# A nanobody against a cysteine-rich CPCC domain protein

The starting design was a 115-residue nanobody (VHH) set against a cysteine-rich CPCC domain-containing protein from Gammaproteobacteria. Every structure and binding outcome described here was predicted by computer, and none was measured.

Target sequence, possibly one domain of the protein: MFSVIRNLFKRKPMWYSPEDPTPRVKCECCEYISIAESGNYLICPVCFWEDEGTGWELDEPSGANHGLTIRQGRENFHKYGASESKMVKNVISVEERNNYEYRPDENTL

Starting nanobody: QLQLVESGGGLVQAGGSMRLSCAASRNGDLIRVGWHRQAPGKQRELVAKIVNGLPYYADSVKGRFTISRDNTKNTVYLQMNSLKVEDTAVYYCAAFLREERSNYWGQGTQVTVSS

Folding the sequences together gives this model.
Amino acid sequence: MFSVIRNLFKRKPMWYSPEDPTPRVKCECCEYISIAESGNYLICPVCFWEDEGTGWELDEPSGANHGLTIRQGRENFHKYGASESKMVKNVISVEERNNYEYRPDENTL
Amino acid sequence: QLQLVESGGGLVQAGGSMRLSCAASRNGDLIRVGWHRQAPGKQRELVAKIVNGLPYYADSVKGRFTISRDNTKNTVYLQMNSLKVEDTAVYYCAAFLREERSNYWGQGTQVTVSS
């Protein structure tokens, strides 16, 4: 007991990550089920979008994503493979995308 | 597991300055490091970050806050100048580690700006 308590008091403040990191939330940018929870600025490993939660309009600028909208992020992902072309080096390979479910919105032209 | 340890918070008068530090517990490619804050009754919001070596700031802190990084110490700093009561919040360090493709947060440090 004392060693456990002593270790807790000696430890630096702890890191935080989702208790269950299993992907179960759709990233609005790449539309893969790639993040564990919504609204906590988790970075999508597929496209590097920082998640700000649900309820955003497609053309609403995102401060966490440098003023990009979801629509622009989707266009960038389609064209470059990431939310921004400069983020391509930071994301998983195209082959690794097969580890995630792809769940695109239904769109009308 | 990567641990992020914030320090430097406390009480400061409005108009004053304070420097926050965030030490990473091990070496790693931290391709995004940054600070978020959460005031009582509000949602957590981005304050500043470094991505690919480039700084980005929330509009509310531009010109007052400076983020910097010392890779030799695995430490990220937030220099906060011209502090306002509205800057009162718990400040969280955040990082994305390339090797693990994983998100990490610190436990937070309280910053209180008194008038």
């Amino acid at each position: 007991m004392f060693s456990v308590i002593r270790n807790l008091f000696k430890r630096k403040p702890m890191w935080y990550s989702p208790e269950d990191p299993t992907p179960r939330v759709k990233c609005e940018c790449c539309e893969y089920i790639s993040i564990a929870e919504s609204g906590n600025y988790l970075i999508c490993p597929v496209c590097f979008w920082e998640d700000e939660g649900t309820g955003w309009e497609l053309d609403e600028p995102s401060g966490a994503n440098h003023g990009l909208t979801i629509r622009q992020g989707r266009e960038n992902f389609h064209k470059y493979g990431a939310s921004e072309s400069k983020m391509v080096k930071n994301v998983i390979s195209v082959e690794e995308r097969n580890n995630y479910e792809y769940r695109p919105d239904e769109n009308t032209l | 597991q990567l641990q992020l340890v914030e320090s430097g918070g406390g009480l400061v008068q409005a108009g004053g300055s304070m420097r926050l530090s965030c030490a990473a517990s091990r070496n790693g490619d931290l391709i995004r490091v940054g600070w978020h804050r959460q005031a009582p009754g509000k949602q957590r919001e981005l304050v500043a970050k470094i991505v690919n070596g480039l700084p980005y700031y929330a509009d509310s802190v531009k010109g007052r806050f400076t983020i910097s990084r010392d890779n030799t110490k695995n430490t990220v700093y937030l220099q906060m100048n011209s502090l306002k009561v509205e800057d009162t919040a718990v400040y969280y360090c955040a990082a994305f580690l390339r090797e693990e493709r994983s998100n990490y947060w610190g436990q937070g440090t309280q910053v209180t700006v008194s008038s």

Residues are numbered sequentially along each chain, without an antibody numbering scheme. In the starting model, nanobody Ile31, Arg32 and Phe96 covered a hydrophobic patch formed by target Ile43, Pro45 and Phe48. CDR2 reached target Glu50, His66 and the helical stretch from Lys86 to Asn90, while CDR3 spanned from target Leu42 to Ile92 and Glu96. Framework residues lay against target Trp15, Tyr16 and Tyr41.

## The central patch and the CDR3 rim

Round 1 made R32Y in CDR1, where the arginine had rested on target Ile43 and formed a salt bridge with Glu50. The modelled interaction got much stronger, and R32Y was carried forward. Tyr32 lay against both target residues and hydrogen-bonded to Glu50, while nanobody Gln107 picked up a contact with target Trp15. Tyrosine probably suits this boundary because its ring covers nonpolar surface while its hydroxyl still partners the carboxylate.

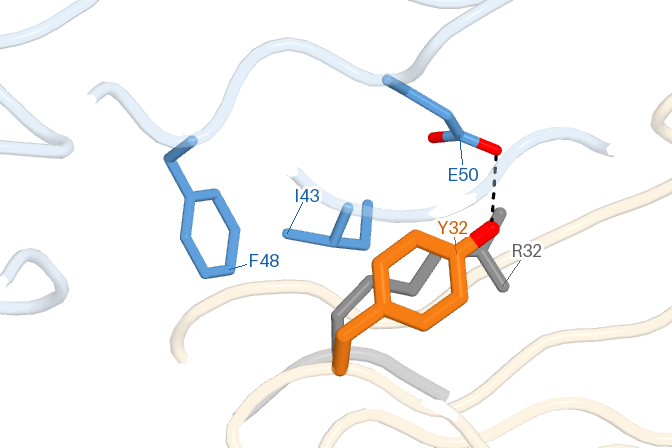
R32Y is shown with the old side chain in gray, the new one in orange, and target Ile43, Phe48 and Glu50 in blue. The close-ups each come from a single predicted structure, whose polar contacts are dashed; the discussion ignores those that don't recur across predictions.

Round 2 tried R101Y in CDR3, replacing an arginine that touched target Ile92 and paired with Glu96. This was expected to enhance affinity, and it joined R32Y in the best design so far. Tyr101 settled against target Val91 and Ile92, although the salt bridge and the new contact from nanobody Gln107 were lost. Covering these aliphatic side chains with a ring seems to have been worth more than the charge pair.

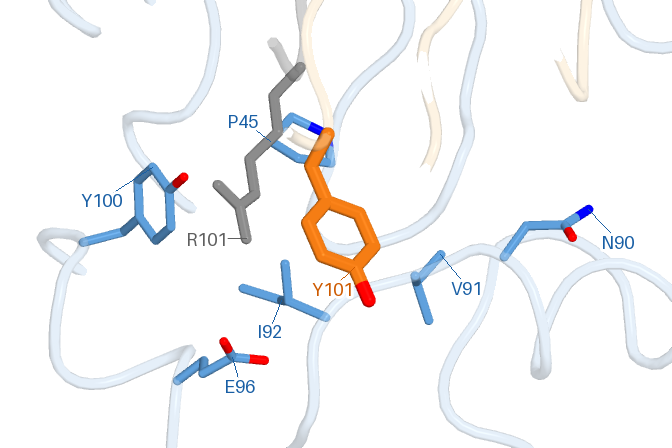
R101Y is shown with target Pro45, Asn90, Val91, Ile92, Glu96 and Tyr100.

In round 3, R98Y replaced another CDR3 arginine, one that hydrogen-bonded to the backbone of target Lys89. The mutation was expected to hurt and was dropped. Tyr98 only grazed target Asn90 and Val91, and nanobody Asn52 lost its bond to the target Lys86 backbone, though some contacts formed elsewhere. A flexible arginine can probably reach a backbone carbonyl that a rigid ring cannot.

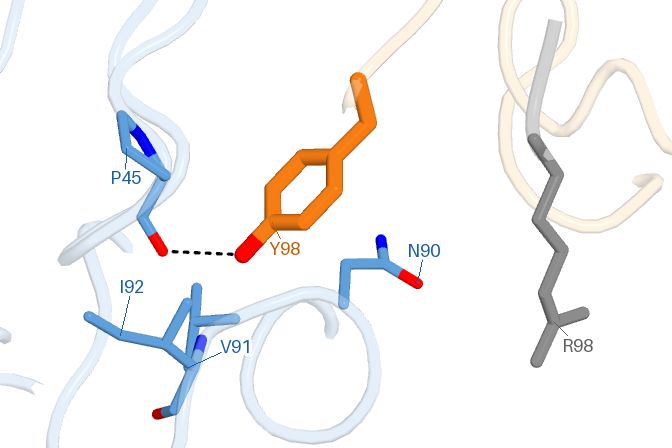
R98Y is shown with target Pro45, Asn90, Val91 and Ile92, with the old binder laid onto the new pose.

## The His66 loop and the target strands

Round 4 combined Y56T/N103F. Nanobody Tyr56 had leaned on target His66, and Asn103 had sat against target Leu42 and Ile43, hydrogen-bonding to the Ile43 backbone. The modelled interaction became far weaker, so neither mutation was kept. The nanobody could not be placed reliably, which left no new contacts to interpret. Phenylalanine cannot make the asparagine's hydrogen bond, but this round alone could not assign the loss to either mutation.

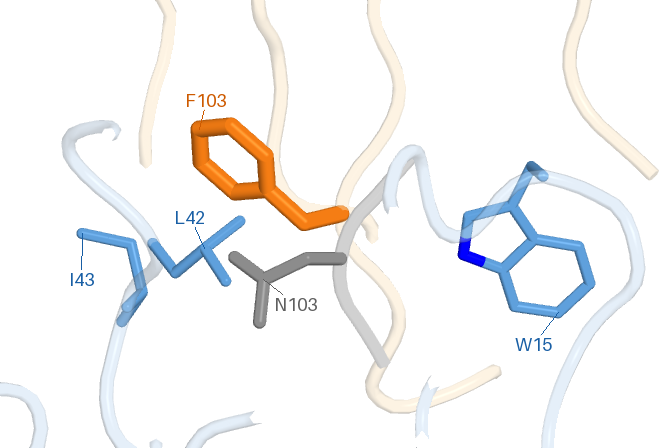
N103F is shown with target Trp15, Leu42 and Ile43.

Round 5 paired Y32I/Y56N, replacing the tyrosine on target Ile43 and Glu50 and the one on target His66. A large drop in affinity was predicted, and the pair was discarded. Ile32 touched target Ile43 and Phe48 but no longer Glu50, and Asn56 hardly reached His66. Nanobody Asn52 also lost its bonds to target Lys86 and Asn90. The missing polar contacts may explain the drop, though the two mutations were not separated.

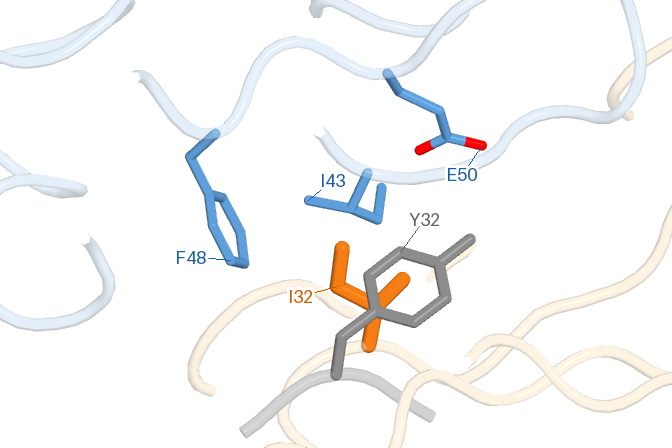
Y32I is shown with target Ile43, Phe48 and Glu50.

F96W, in round 6, enlarged the CDR3 ring that covered target Ile43, Pro45 and Phe48. It was expected to reduce affinity, so Phe96 stayed. The tryptophan still met Ile43 and Phe48 but touched target Asn90 in place of Pro45. The bulkier indole probably fitted this patch less neatly than the phenyl ring.

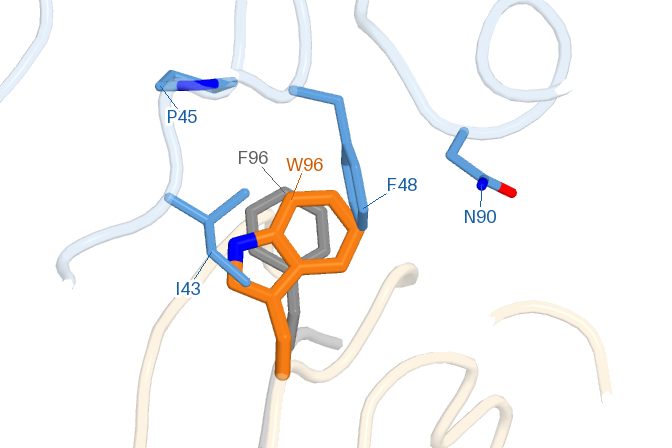
F96W is shown with target Ile43, Pro45, Phe48 and Asn90.

## The polar surface facing CDR2

Round 7 introduced N52W at an asparagine that hydrogen-bonded to target Asn90 and the backbone of Lys86. The modelled interaction weakened sharply, and the mutation was set aside. Trp52 spread over target Met87, Lys89 and Asn90, and nanobody Arg98 gained a bond to Asn90. The added surface contact apparently could not replace the directed bonds of the small amide.

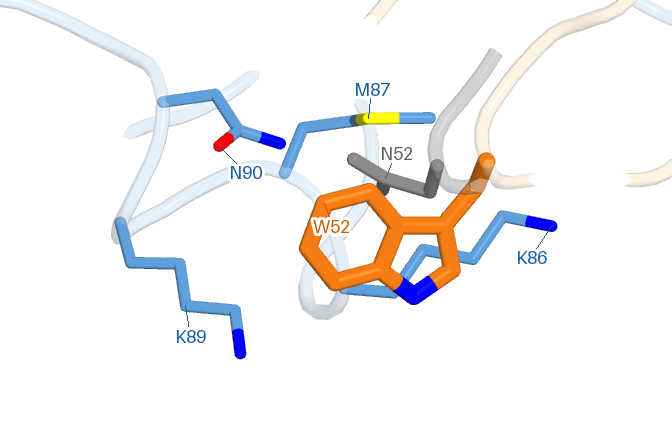
N52W is shown with target Lys86, Met87, Lys89 and Asn90.

Round 8 tested I31W/K49Y. Nanobody Ile31 had touched target Phe48 and Asn90, while Lys49 had formed a salt bridge with target Glu50 and hydrogen bonds to His66 and the Ala64 backbone. Together the mutations were expected to hurt badly, and both were dropped. No dependable binding geometry emerged. Removing the lysine's polar network and crowding position 31 are both plausible causes, and the pair could not distinguish them.

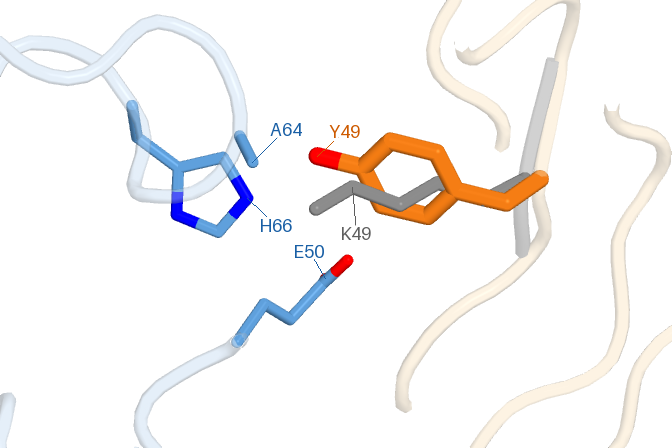
K49Y is shown with target Glu50, Ala64 and His66, with the variant laid onto the earlier design's pose.

## The CDR3 footprint and the His66 edge

In round 9, Y101I replaced the ring lying on target Val91 and Ile92. The modelled interaction got weaker, and Tyr101 was retained. Ile101 touched target Pro45 instead of that pair. Elsewhere, nanobody His36 gained a bond to target Glu50, and Asn52 lost its bond to target Lys86. Hydrophobicity alone seems insufficient here, since a short, branched side chain lacks the reach and flat face of a ring.

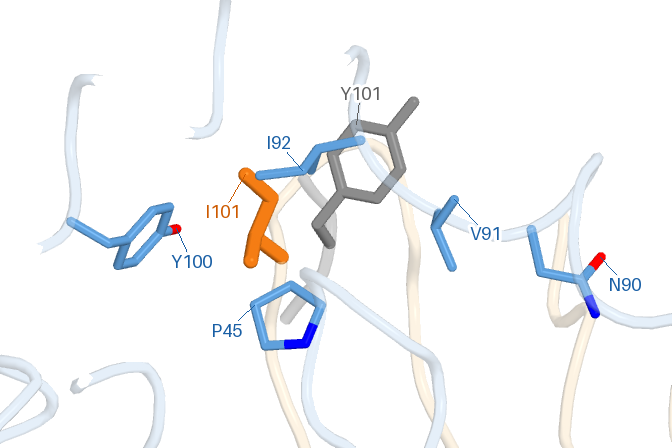
Y101I is shown with target Pro45, Asn90, Val91, Ile92 and Tyr100.

Round 10 took N103F by itself, removing the amide that sat beside target Leu42 and bonded to the Ile43 backbone. Predicted affinity fell steeply, and the mutation was rejected. Again the model found no trustworthy placement for the nanobody. This mutation was therefore enough to produce a loss like that in round 4, probably through the missing hydrogen bond, the added bulk or both.

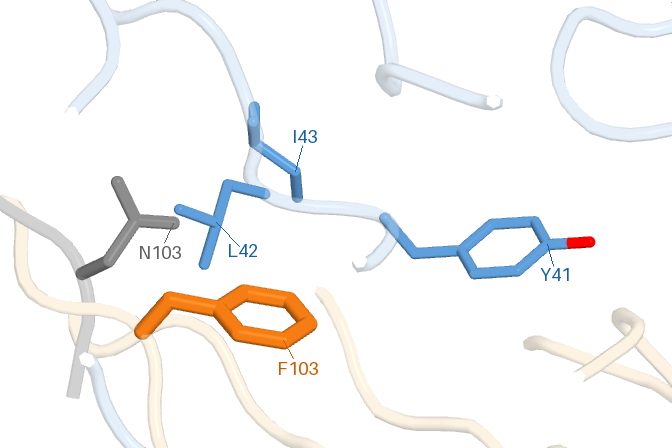
N103F is shown with target Tyr41, Leu42 and Ile43.

Round 11 made Y56L at the CDR2 tyrosine resting on target His66. The modelled interaction was essentially unchanged, and the best design so far kept Tyr56. Leucine maintained the His66 contact, which suggests that this site can use nonpolar bulk without needing a ring or a hydroxyl.

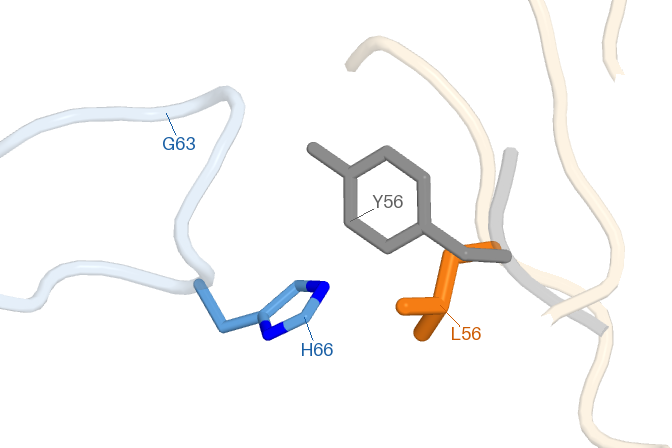
Y56L is shown with target Gly63 and His66.

Round 12 combined Y56L/F96W, altering the contact with target His66 and the ring over target Ile43, Pro45 and Phe48. The combination was expected to reduce affinity and was not adopted. Both new side chains kept those partners, but nanobody Asn52 lost its bond to the target Lys86 backbone. Given rounds 6 and 11, F96W was the likely cause. Because Trp96 reached Pro45 this time, losing that contact cannot be the general explanation for its cost.

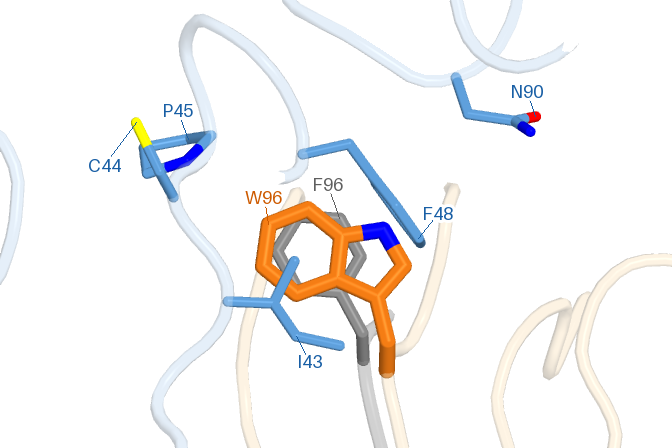
F96W is shown with target Ile43, Cys44, Pro45, Phe48 and Asn90.

With Y101W, round 13 put a larger ring where tyrosine met target Val91 and Ile92. It was expected neither to help nor to hurt, so tyrosine remained. Trp101 held both contacts and added target Asn90. Nanobody Arg98 also bonded to Asn90, while Arg44 lost its packing against target Tyr41. Set beside the arginine and isoleucine variants, this points to a preference for an aromatic face at position 101, with some freedom in size.

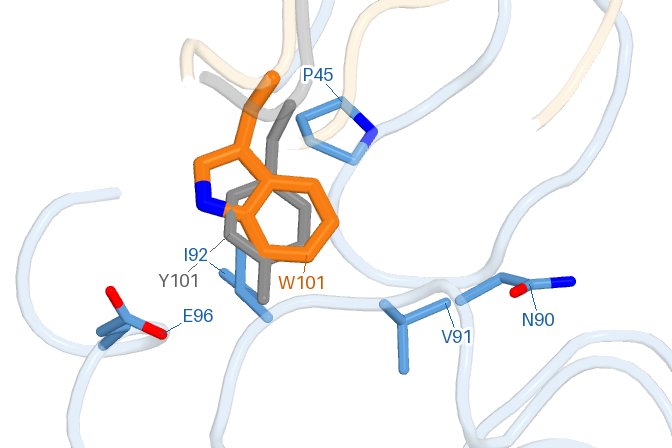
Y101W is shown with target Pro45, Asn90, Val91, Ile92 and Glu96.

Round 14 tried N103I at the asparagine that lay along target Leu42 and bonded to the Ile43 backbone. The result was a much weaker modelled interaction, and Asn103 stayed. Ile103 still touched Leu42 and made a backbone hydrogen bond with target Ser17, but it lost Ile43 altogether. Among other shifts, nanobody Tyr101 left target Val91 and Asn52 lost its bond to target Lys86. Since isoleucine and phenylalanine both fared poorly, the amide's bond to the target strand is probably what mattered.

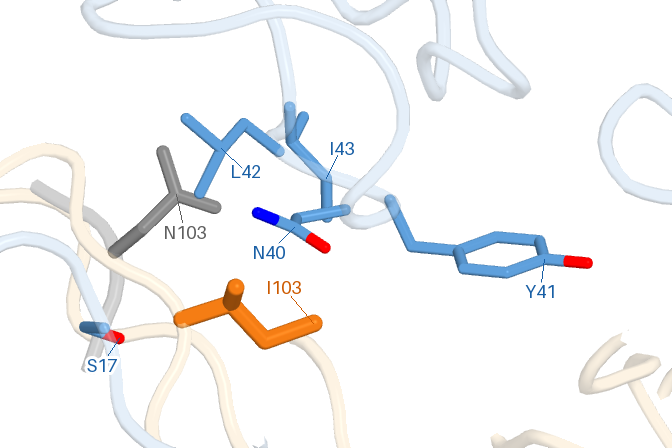
N103I is shown with target Ser17, Asn40, Tyr41, Leu42 and Ile43.

## CDR1 over target Phe48 and Glu50

Round 15 applied Y32R, returning arginine to the site where tyrosine covered target Ile43 and bonded to Glu50. The reversal was expected to hurt, and Tyr32 was kept. Arg32 touched Ile43 and restored the salt bridge, while nanobody Arg44 lost its hold on target Tyr41. As in round 1, a hydrogen-bonding ring appeared to suit this spot better than a complementary charge.

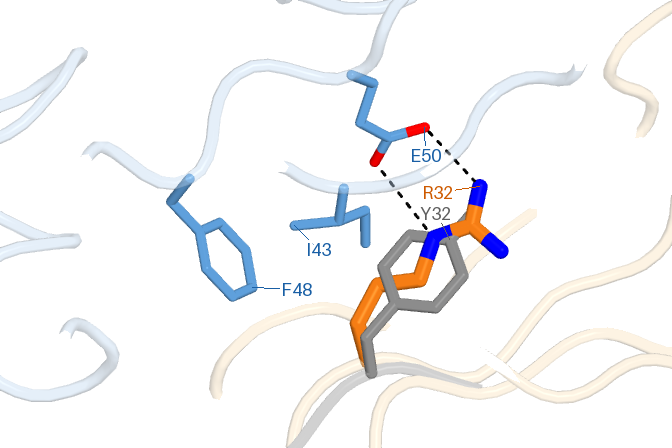
Y32R is shown with target Ile43, Phe48 and Glu50.

Round 16 made G28A/I31P in CDR1. Gly28 had no consistent contact with the target, and Ile31 lay against target Phe48 and Asn90. The modelled interaction got stronger, and both mutations were carried forward. Pro31 kept the same partners, Ala28 likewise made no lasting contact, and nanobody Leu46 came to touch target Tyr41. These contacts do little to explain the gain. Both mutations restrict backbone motion and may have steadied the loop, but neither was tested alone.

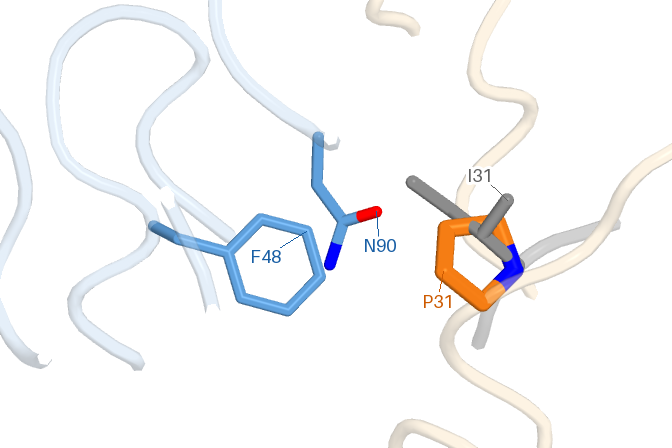
I31P is shown with target Phe48 and Asn90.

## The interface as a whole

The best design overall carried G28A/I31P/R32Y/R101Y, and its modelled interaction was far stronger than that of the starting design. Its interface was predicted with confidence.

Final nanobody: QLQLVESGGGLVQAGGSMRLSCAASRNADLPYVGWHRQAPGKQRELVAKIVNGLPYYADSVKGRFTISRDNTKNTVYLQMNSLKVEDTAVYYCAAFLREEYSNYWGQGTQVTVSS

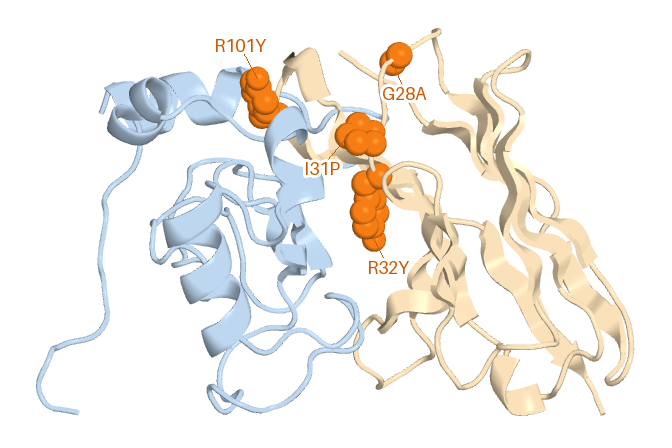
The whole final complex is shown with the target in pale blue, the binder in pale orange, and the side chains that differ from the start as orange spheres.

The predictions favor a binder that covers the target's Ile43, Pro45 and Phe48 patch with well-fitted rings: phenylalanine at position 96, and tyrosine at 32, where it can also bond to target Glu50. They favor tyrosine or tryptophan at 101 over target Val91 and Ile92, and Ala28 together with Pro31 in CDR1. At position 56, tyrosine and leucine served about equally against target His66.

Around these contacts, the predictions favor keeping the polar side chains that bond to the target's backbone: nanobody Asn52 to Lys86, Arg98 to Lys89 and Asn103 to Ile43. Nanobody Lys49, which links target Glu50, Ala64 and His66, also looks worth preserving, although it was changed only as part of a pair. The changes to avoid, as modelled, are trading those polar anchors for hydrophobic bulk, enlarging position 96 to tryptophan, shortening 101 to isoleucine, and choosing arginine at 32 or 101 merely because an acidic target residue is nearby.